Mutating a nanobody against a PqqD family protein

The target is a PqqD family protein from Alteromonadaceae.

Target sequence: MPNKPNAVKLAESALVQKVSEEMVILDVNNGQYYTLNEVAADMVELVRLGSSTDEIVNAICSQYDAKESEVEADLHALLATLLDKQLVYSVD

Starting nanobody, numbered sequentially along the chain: QVQLQESGGGLVQAGGSLRLSCAASGNTDVIDNMGWYRQAPGKEREFVAAILWKGVTSYADSVKGRFTISRDNAKNTVYLQMNSLKPEDTAVYYCASTRRGYWGQGTQVTVSS

All structures and outcomes here are computed rather than measured, with each mutation's effect inferred from a predicted interface.

The first trial mutates the nanobody's glycine 35 to methionine in CDR1 and glycine 55 to tyrosine in CDR2. These glycines graze the target's Leu49 and Gln63, respectively. The result is a large predicted loss, with no reliable binding pose, so the starting sequence remains the working design. Glycine fits tight spaces and unusual backbone angles, and either replacement could give up that advantage.

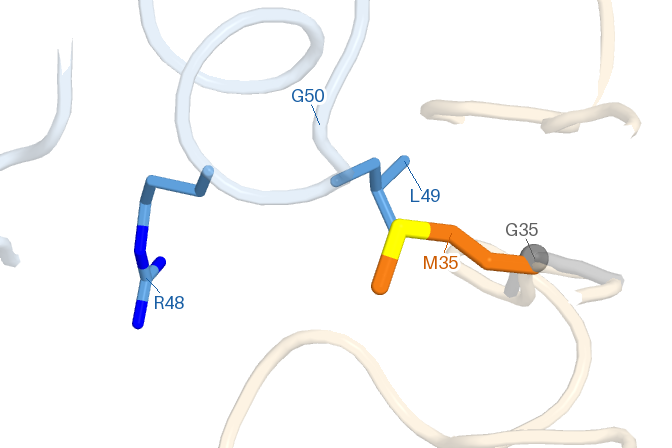
Glycine 35 to methionine is overlaid on the earlier pose, with the old residue gray, the new one orange and the target's Arg48, Leu49 and Gly50 blue. In every panel, a dashed line is a polar contact in that particular model; the description keeps to bonds found in a majority of the models.

Trial 2 changes glycine 35 to isoleucine and leucine 52 to alanine. Leu52, in CDR2, rests against Asp42, Glu45 and Leu46 on a target helix. Predicted affinity is far lower, and no dependable pose emerges. Alanine may leave a gap over the helix, while isoleucine may crowd its surroundings.

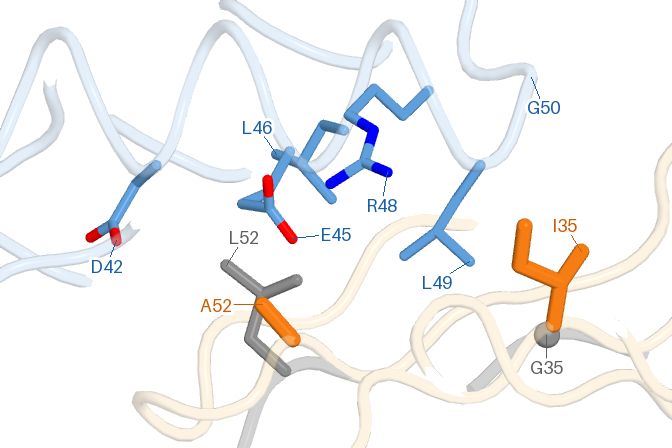
Leucine 52 to alanine and glycine 35 to isoleucine are overlaid near the target's Asp42, Glu45, Leu46 and Leu49.

Trial 3 pairs glycine 35 to tryptophan with valine 56 to glycine, replacing a CDR2 side chain that lies against the target's Gln63. This is computed to be unfavorable. Trp35 meets the target's Leu49 and the Gly56 backbone hydrogen-bonds to Gln63, but the nanobody shifts. Despite new contacts elsewhere, its framework Tyr37 loses both its packing and its hydrogen bond with Leu49, and its Phe47 leaves the target's Gly50. The bulky ring may be displacing useful framework contacts.

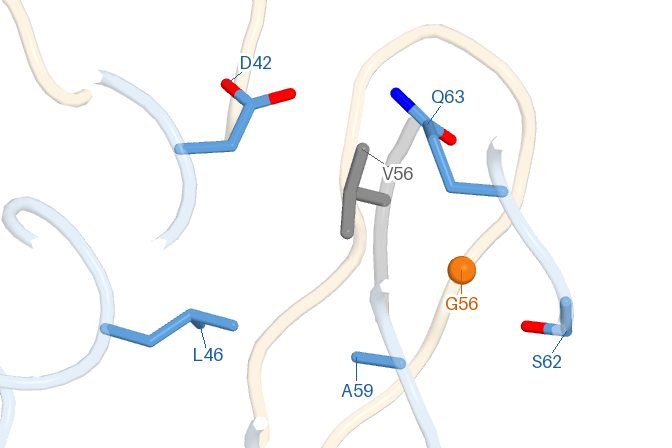
Valine 56 to glycine is shown with the target's Ala59, Ser62 and Gln63.

Trial 4 changes methionine 34 to isoleucine in CDR1 and arginine 99 to aspartate in CDR3. Met34 only brushes the target's Leu49, and Arg99 has no steady partner. The pair brings a predicted gain and enters the working design. Ile34 still just brushes Leu49, Asp99 lightly touches the target's Arg48, and the nanobody's Lys54 loses a salt bridge to Glu21. These contacts explain little, though a negative charge may suit the neighborhood of Arg48.

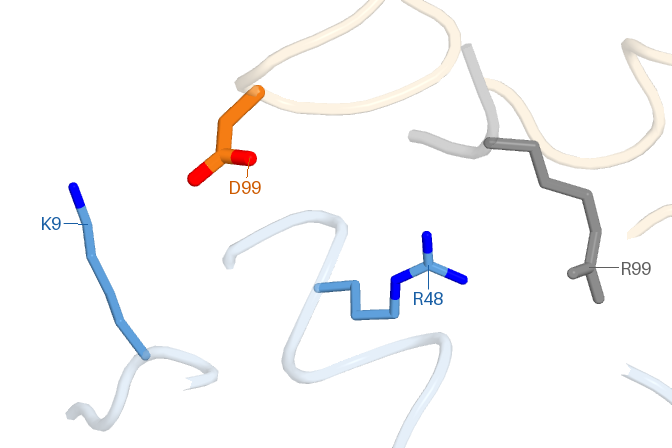
Arginine 99 to aspartate is shown in the new pose with the target's Lys9 and Arg48.

Trial 5 makes lysine 54 to arginine and threonine 98 to isoleucine. Lys54, in CDR2, forms salt bridges with the target's Glu38 and Asp42 and a hydrogen bond with Tyr64, while Thr98, in CDR3, skims Arg48 and Leu49. Predicted affinity is lower, and the pair is set aside. Arg54 keeps the salt bridges but trades the Tyr64 bond for a backbone bond with Gln63, and Ile98 packs against Leu49. The nanobody's Asn33 loses its hydrogen bond to the target's Glu45, which may outweigh the added packing.

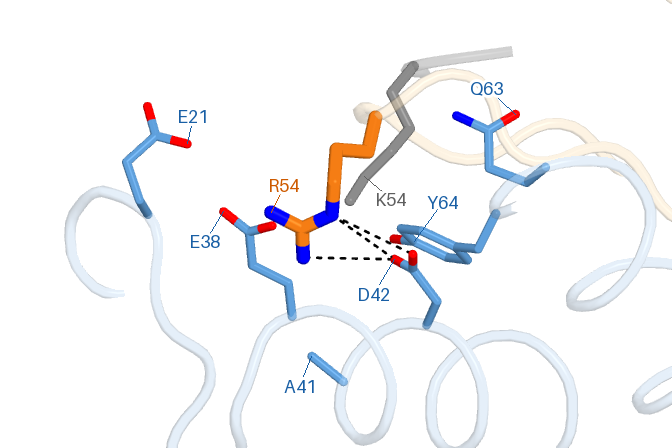
Lysine 54 to arginine is shown with the target's Glu38, Asp42, Gln63 and Tyr64.

Trial 6 combines leucine 52 to arginine, on the target helix, with tyrosine 59 to phenylalanine, a CDR2 residue at the fringe of the target's Glu55. A large predicted loss follows, leaving no trustworthy pose. Arginine might seem suited to the target's Asp42 and Glu45, but this position also covers Leu46, where burying a charge is probably costly.

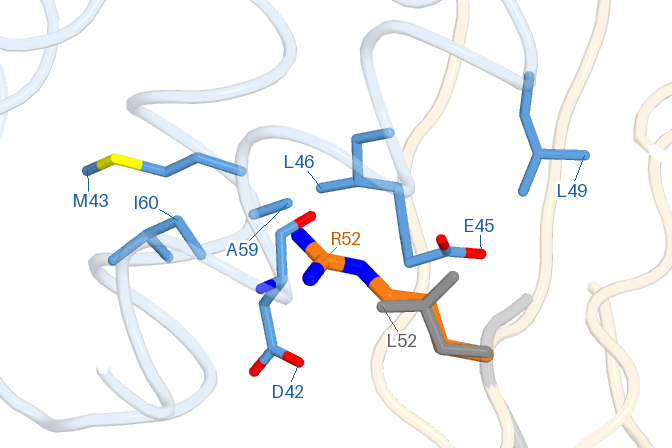
Leucine 52 to arginine is overlaid near the target's Asp42, Glu45 and Leu46.

Trial 7 changes isoleucine 34 to histidine and glycine 35 to leucine, both in faint contact with the target's Leu49. The pair is computed to be strongly unfavorable, and the pose becomes uncertain. Every variant that enlarges Gly35 has fared worse, suggesting little room there, although each carries a second mutation.

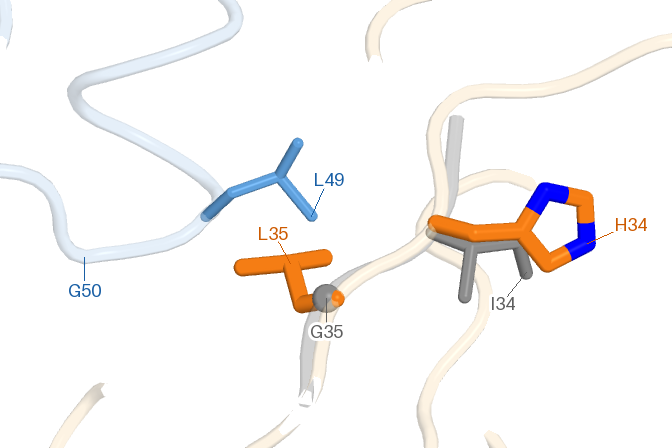
Glycine 35 to leucine and isoleucine 34 to histidine are overlaid near the target's Leu49 and Gly50.

Trial 8 makes leucine 52 to phenylalanine, serine 58 to alanine and aspartate 99 to glutamate. Leu52 covers the target helix, Ser58 in CDR2 hydrogen-bonds to the target's Ser51, and Asp99 grazes Arg48. Predicted affinity falls sharply, with no reliable pose. Alanine cannot make the serine's bond and a rigid ring may fit the helix poorly, but their effects cannot be separated.

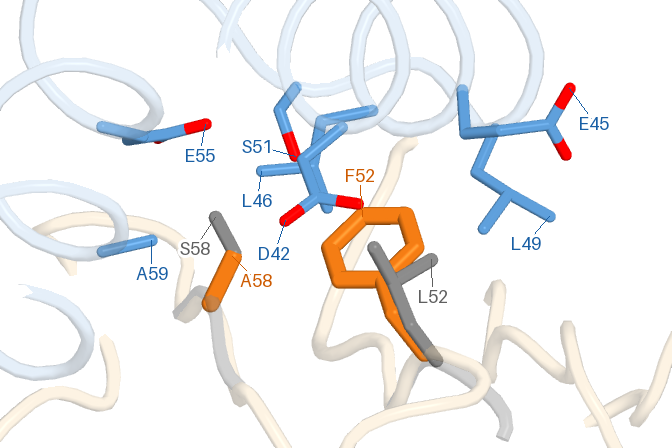
Leucine 52 to phenylalanine and serine 58 to alanine are overlaid near the target's Glu45, Leu46 and Ser51.

Trial 9 changes aspartate 32 to arginine, isoleucine 34 to threonine and alanine 50 to leucine. Asp32, in CDR1, brushes the target's Lys18; Ile34 brushes Leu49, and Ala50, in CDR2, sits against it. The predicted loss is large, and no convincing pose remains. Leucine may overfill the space beside Leu49, and arginine may repel Lys18.

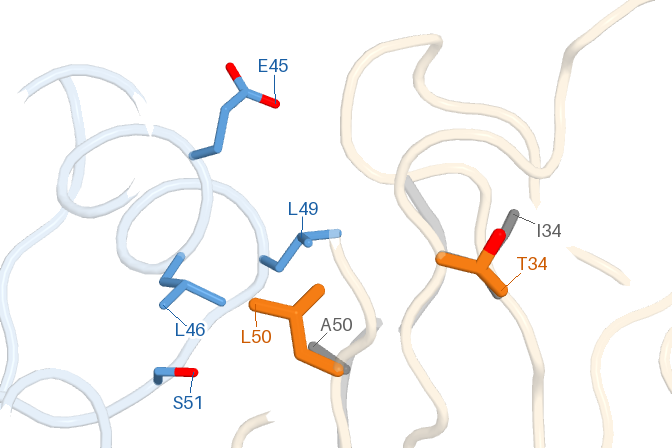
Alanine 50 to leucine and isoleucine 34 to threonine are overlaid near the target's Leu46 and Leu49.

Trial 10 tries aspartate 32 to asparagine, tryptophan 53 to isoleucine and valine 56 to isoleucine. Asp32 and CDR2's Trp53 lightly touch the target's Lys18, Trp53 also grazes Glu21, and Val56 lies against Ala59 and Gln63. Predicted affinity is essentially unchanged, so the working design stays. Asn32 and Ile53 have no steady partners, while Ile56 packs against the target's Asp42 and Gln63. The light contacts at 32 and 53 appear dispensable.

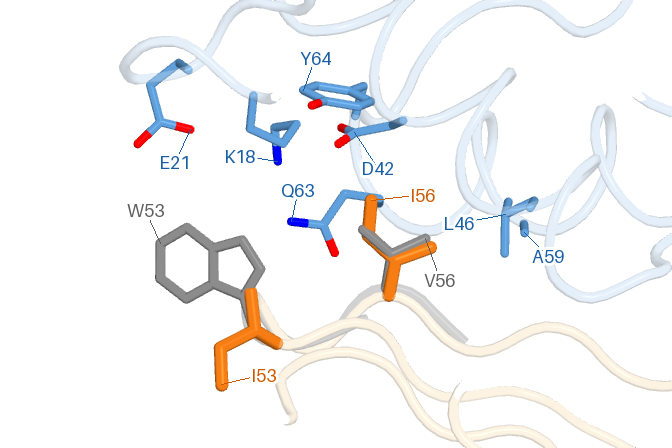
Valine 56 to isoleucine and tryptophan 53 to isoleucine are shown with the target's Lys18, Glu21, Asp42 and Gln63.

Trial 11 makes asparagine 33 to histidine, leucine 52 to methionine and serine 58 to histidine. Asn33, in CDR1, and Ser58 hydrogen-bond to the target's Glu45 and Ser51, respectively, with Leu52 on the helix. This is computed to be highly unfavorable and yields no dependable pose. Histidine rings may not reproduce the short polar bonds, and methionine lacks leucine's branched shape.

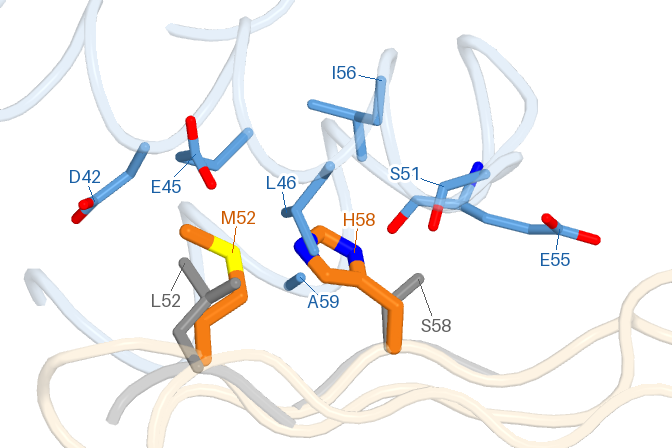
Leucine 52 to methionine and serine 58 to histidine are overlaid near the target's Glu45, Leu46 and Ser51.

Trial 12 returns to leucine 52 to phenylalanine on the target helix, now with aspartate 99 to tyrosine beside the target's Arg48. Predicted affinity is much lower, and the pose is unresolved. Ser58 is intact here, so its removal is not needed for such a drop.

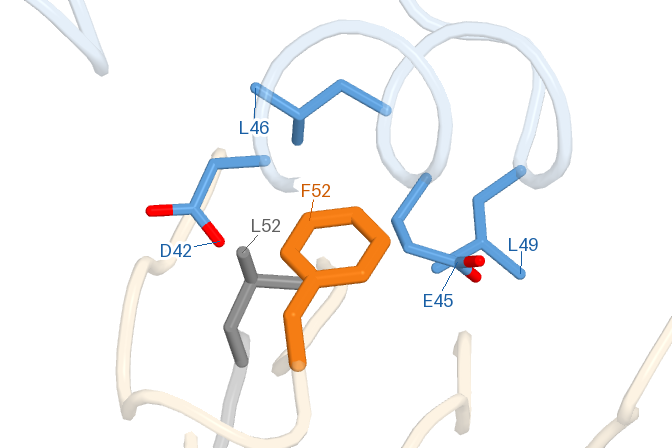
Leucine 52 to phenylalanine is shown with the target's Asp42, Glu45, Leu46 and Leu49.

Trial 13 pairs leucine 52 to phenylalanine with arginine 100 to threonine, a CDR3 residue that just reaches the target's Arg48. Again there is a large predicted loss without a reliable pose. Phe52 is the common factor in trials 8, 12 and 13, making it the likely cause. With alanine, arginine and methionine also appearing only in losing variants, the site seems to need leucine's particular shape.

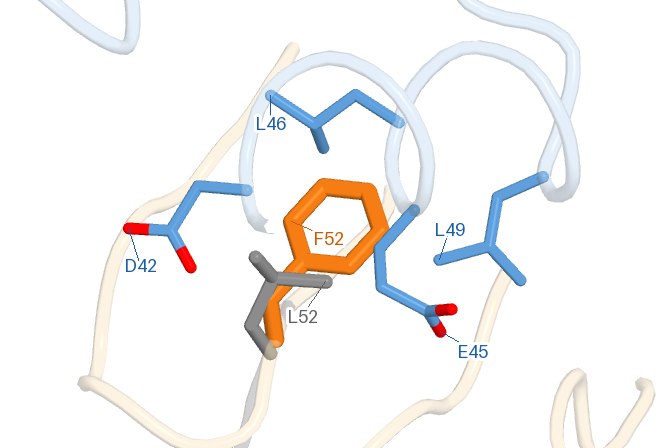
Leucine 52 to phenylalanine is overlaid near the target's Asp42, Glu45 and Leu46.

Trial 14 changes tryptophan 53 to lysine and lysine 54 to arginine. Trp53 skims the target's Lys18 and Glu21, while Lys54 bonds with Glu38, Asp42 and Tyr64. The pair is computed to be favorable and joins the working design. Lys53 has no steady contact. Arg54 keeps the lysine's bonds and adds packing against Glu38, and the nanobody's Ser58 settles against the target's Leu46. Extra positive charge plausibly suits this acidic patch, but Arg54 also appears in the predicted loss of trial 5, so it cannot take the credit alone.

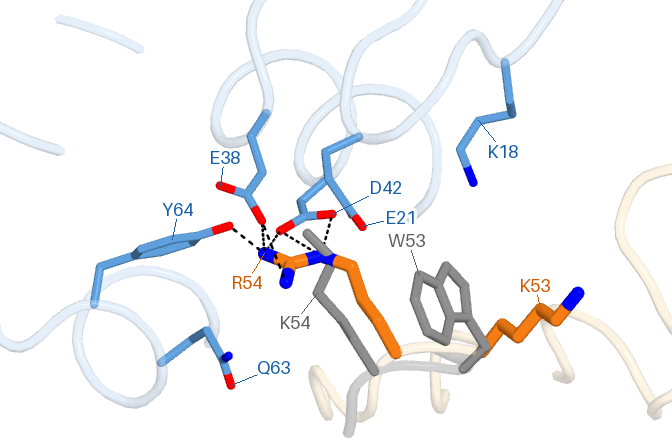
Lysine 54 to arginine and tryptophan 53 to lysine are shown with the target's Glu21, Glu38, Asp42 and Tyr64.

Trial 15 makes threonine 57 to lysine and threonine 98 to isoleucine. Thr57, in CDR2, grazes the target's Ala59, and Thr98 now rests on Arg48 and Leu49. The computed effect is neutral, and neither mutation is kept. Lys57 still only grazes Ala59, and Ile98 packs against Leu49 alone. New contacts, including a salt bridge from the nanobody's Asp99 to the target's Lys18, bring no evident net benefit.

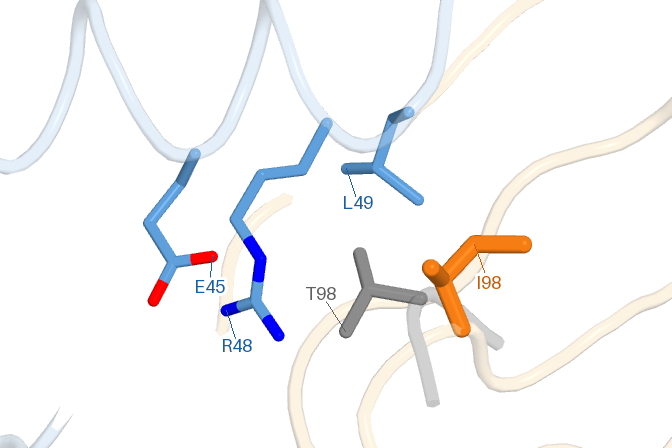
Threonine 98 to isoleucine is shown with the target's Glu45, Arg48 and Leu49.

Trial 16 pairs valine 56 to proline, against the target's Gln63, with threonine 98 to isoleucine, over Arg48 and Leu49. This gives a predicted loss. Pro56 packs against the target's Asp42 and Gln63, and Ile98 against Leu49. The nanobody's Ser58 leaves Leu46, and its Asp99 pairs with Lys18 but nears the like-charged Glu45. Since Ile98 is tolerated in trial 15, proline's backbone constraint on CDR2 is the likelier cause.

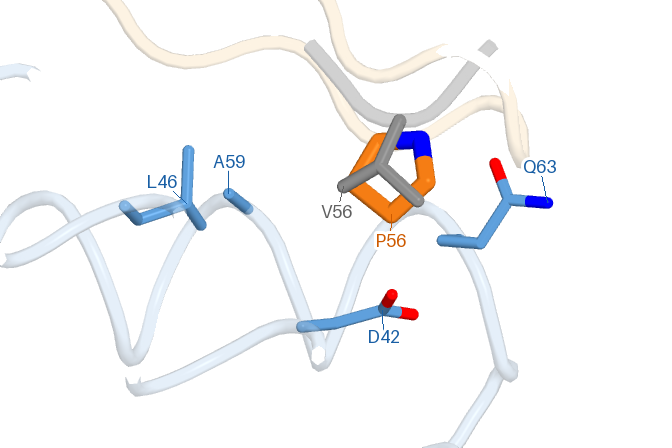
Valine 56 to proline is shown with the target's Asp42, Leu46, Ala59 and Gln63.

Trial 17 combines threonine 57 to lysine, threonine 98 to isoleucine and arginine 100 to tyrosine. The threonines sit as in trial 15, and Arg100 now has no steady partner. Predicted affinity is higher, and all three enter the working design. Lys57 still grazes the target's Ala59, while Ile98 covers both Arg48 and Leu49. The nanobody's Arg54 exchanges its Glu38 salt bridge and Tyr64 bond for backbone-mediated hydrogen bonds with Glu38 and Gln63. Only Tyr100 distinguishes this variant from trial 15, so it makes the difference in this background, despite having no steady target contact. Its effect is presumably indirect, perhaps removing a positive charge near the target's Arg48 or repositioning CDR3.

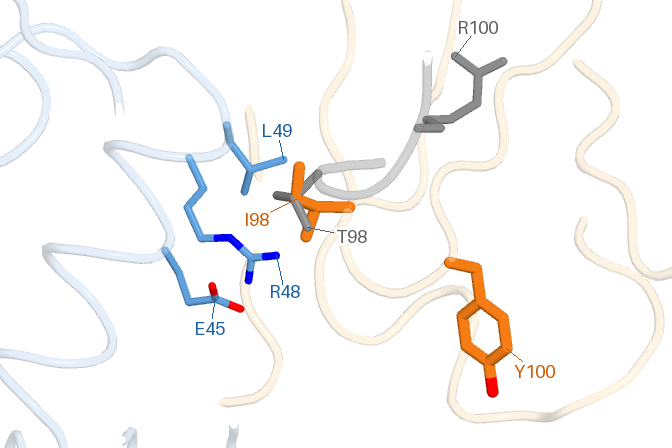
Threonine 98 to isoleucine and arginine 100 to tyrosine are shown with the target's Glu45, Arg48 and Leu49.

This is the best design overall, with a confidently modelled interface and predicted affinity far above the start. It carries Ile34, Lys53, Arg54, Lys57, Ile98, Asp99 and Tyr100.

Final sequence: QVQLQESGGGLVQAGGSLRLSCAASGNTDVIDNIGWYRQAPGKEREFVAAILKRGVKSYADSVKGRFTISRDNAKNTVYLQMNSLKPEDTAVYYCASIDYGYWGQGTQVTVSS

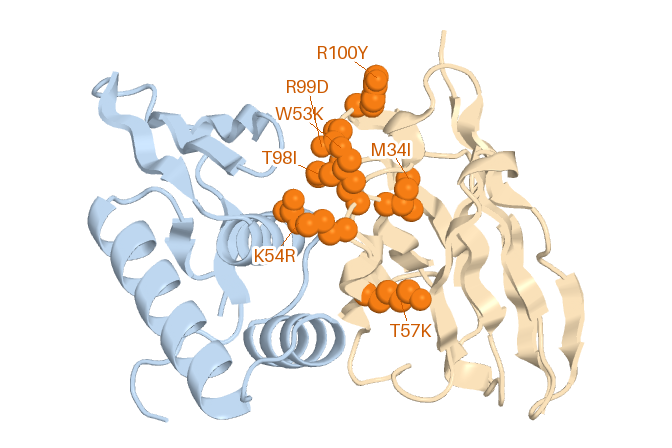
The final complex shows the target in pale blue and the nanobody in pale orange, with mutated side chains as orange spheres.

Against this target, the predictions favor a close-fitting nonpolar surface around Leu49, supplied by the nanobody's Tyr37, Phe47, Ala50 and Ile98, with Tyr37 also bonding to the Leu49 backbone. They favor leucine at nanobody position 52, over the target's Asp42, Glu45 and Leu46, and valine or isoleucine at 56, against Gln63. Around this core, they favor a long positive side chain at 54 for the target's Glu21, Glu38 and Asp42, and small hydrogen-bonding residues at 33 and 58 for its Glu45 and Ser51. In CDR3, near the target's Lys18 and Arg48, they favor Asp99 and Tyr100 over the original arginines.

Although the mutations come in combinations, the predictions argue against enlarging the nanobody's Gly35, Ala50 or Gly55, replacing Leu52, or putting glycine or proline at 56. They favor preserving the central fit and adjusting charge at its edges.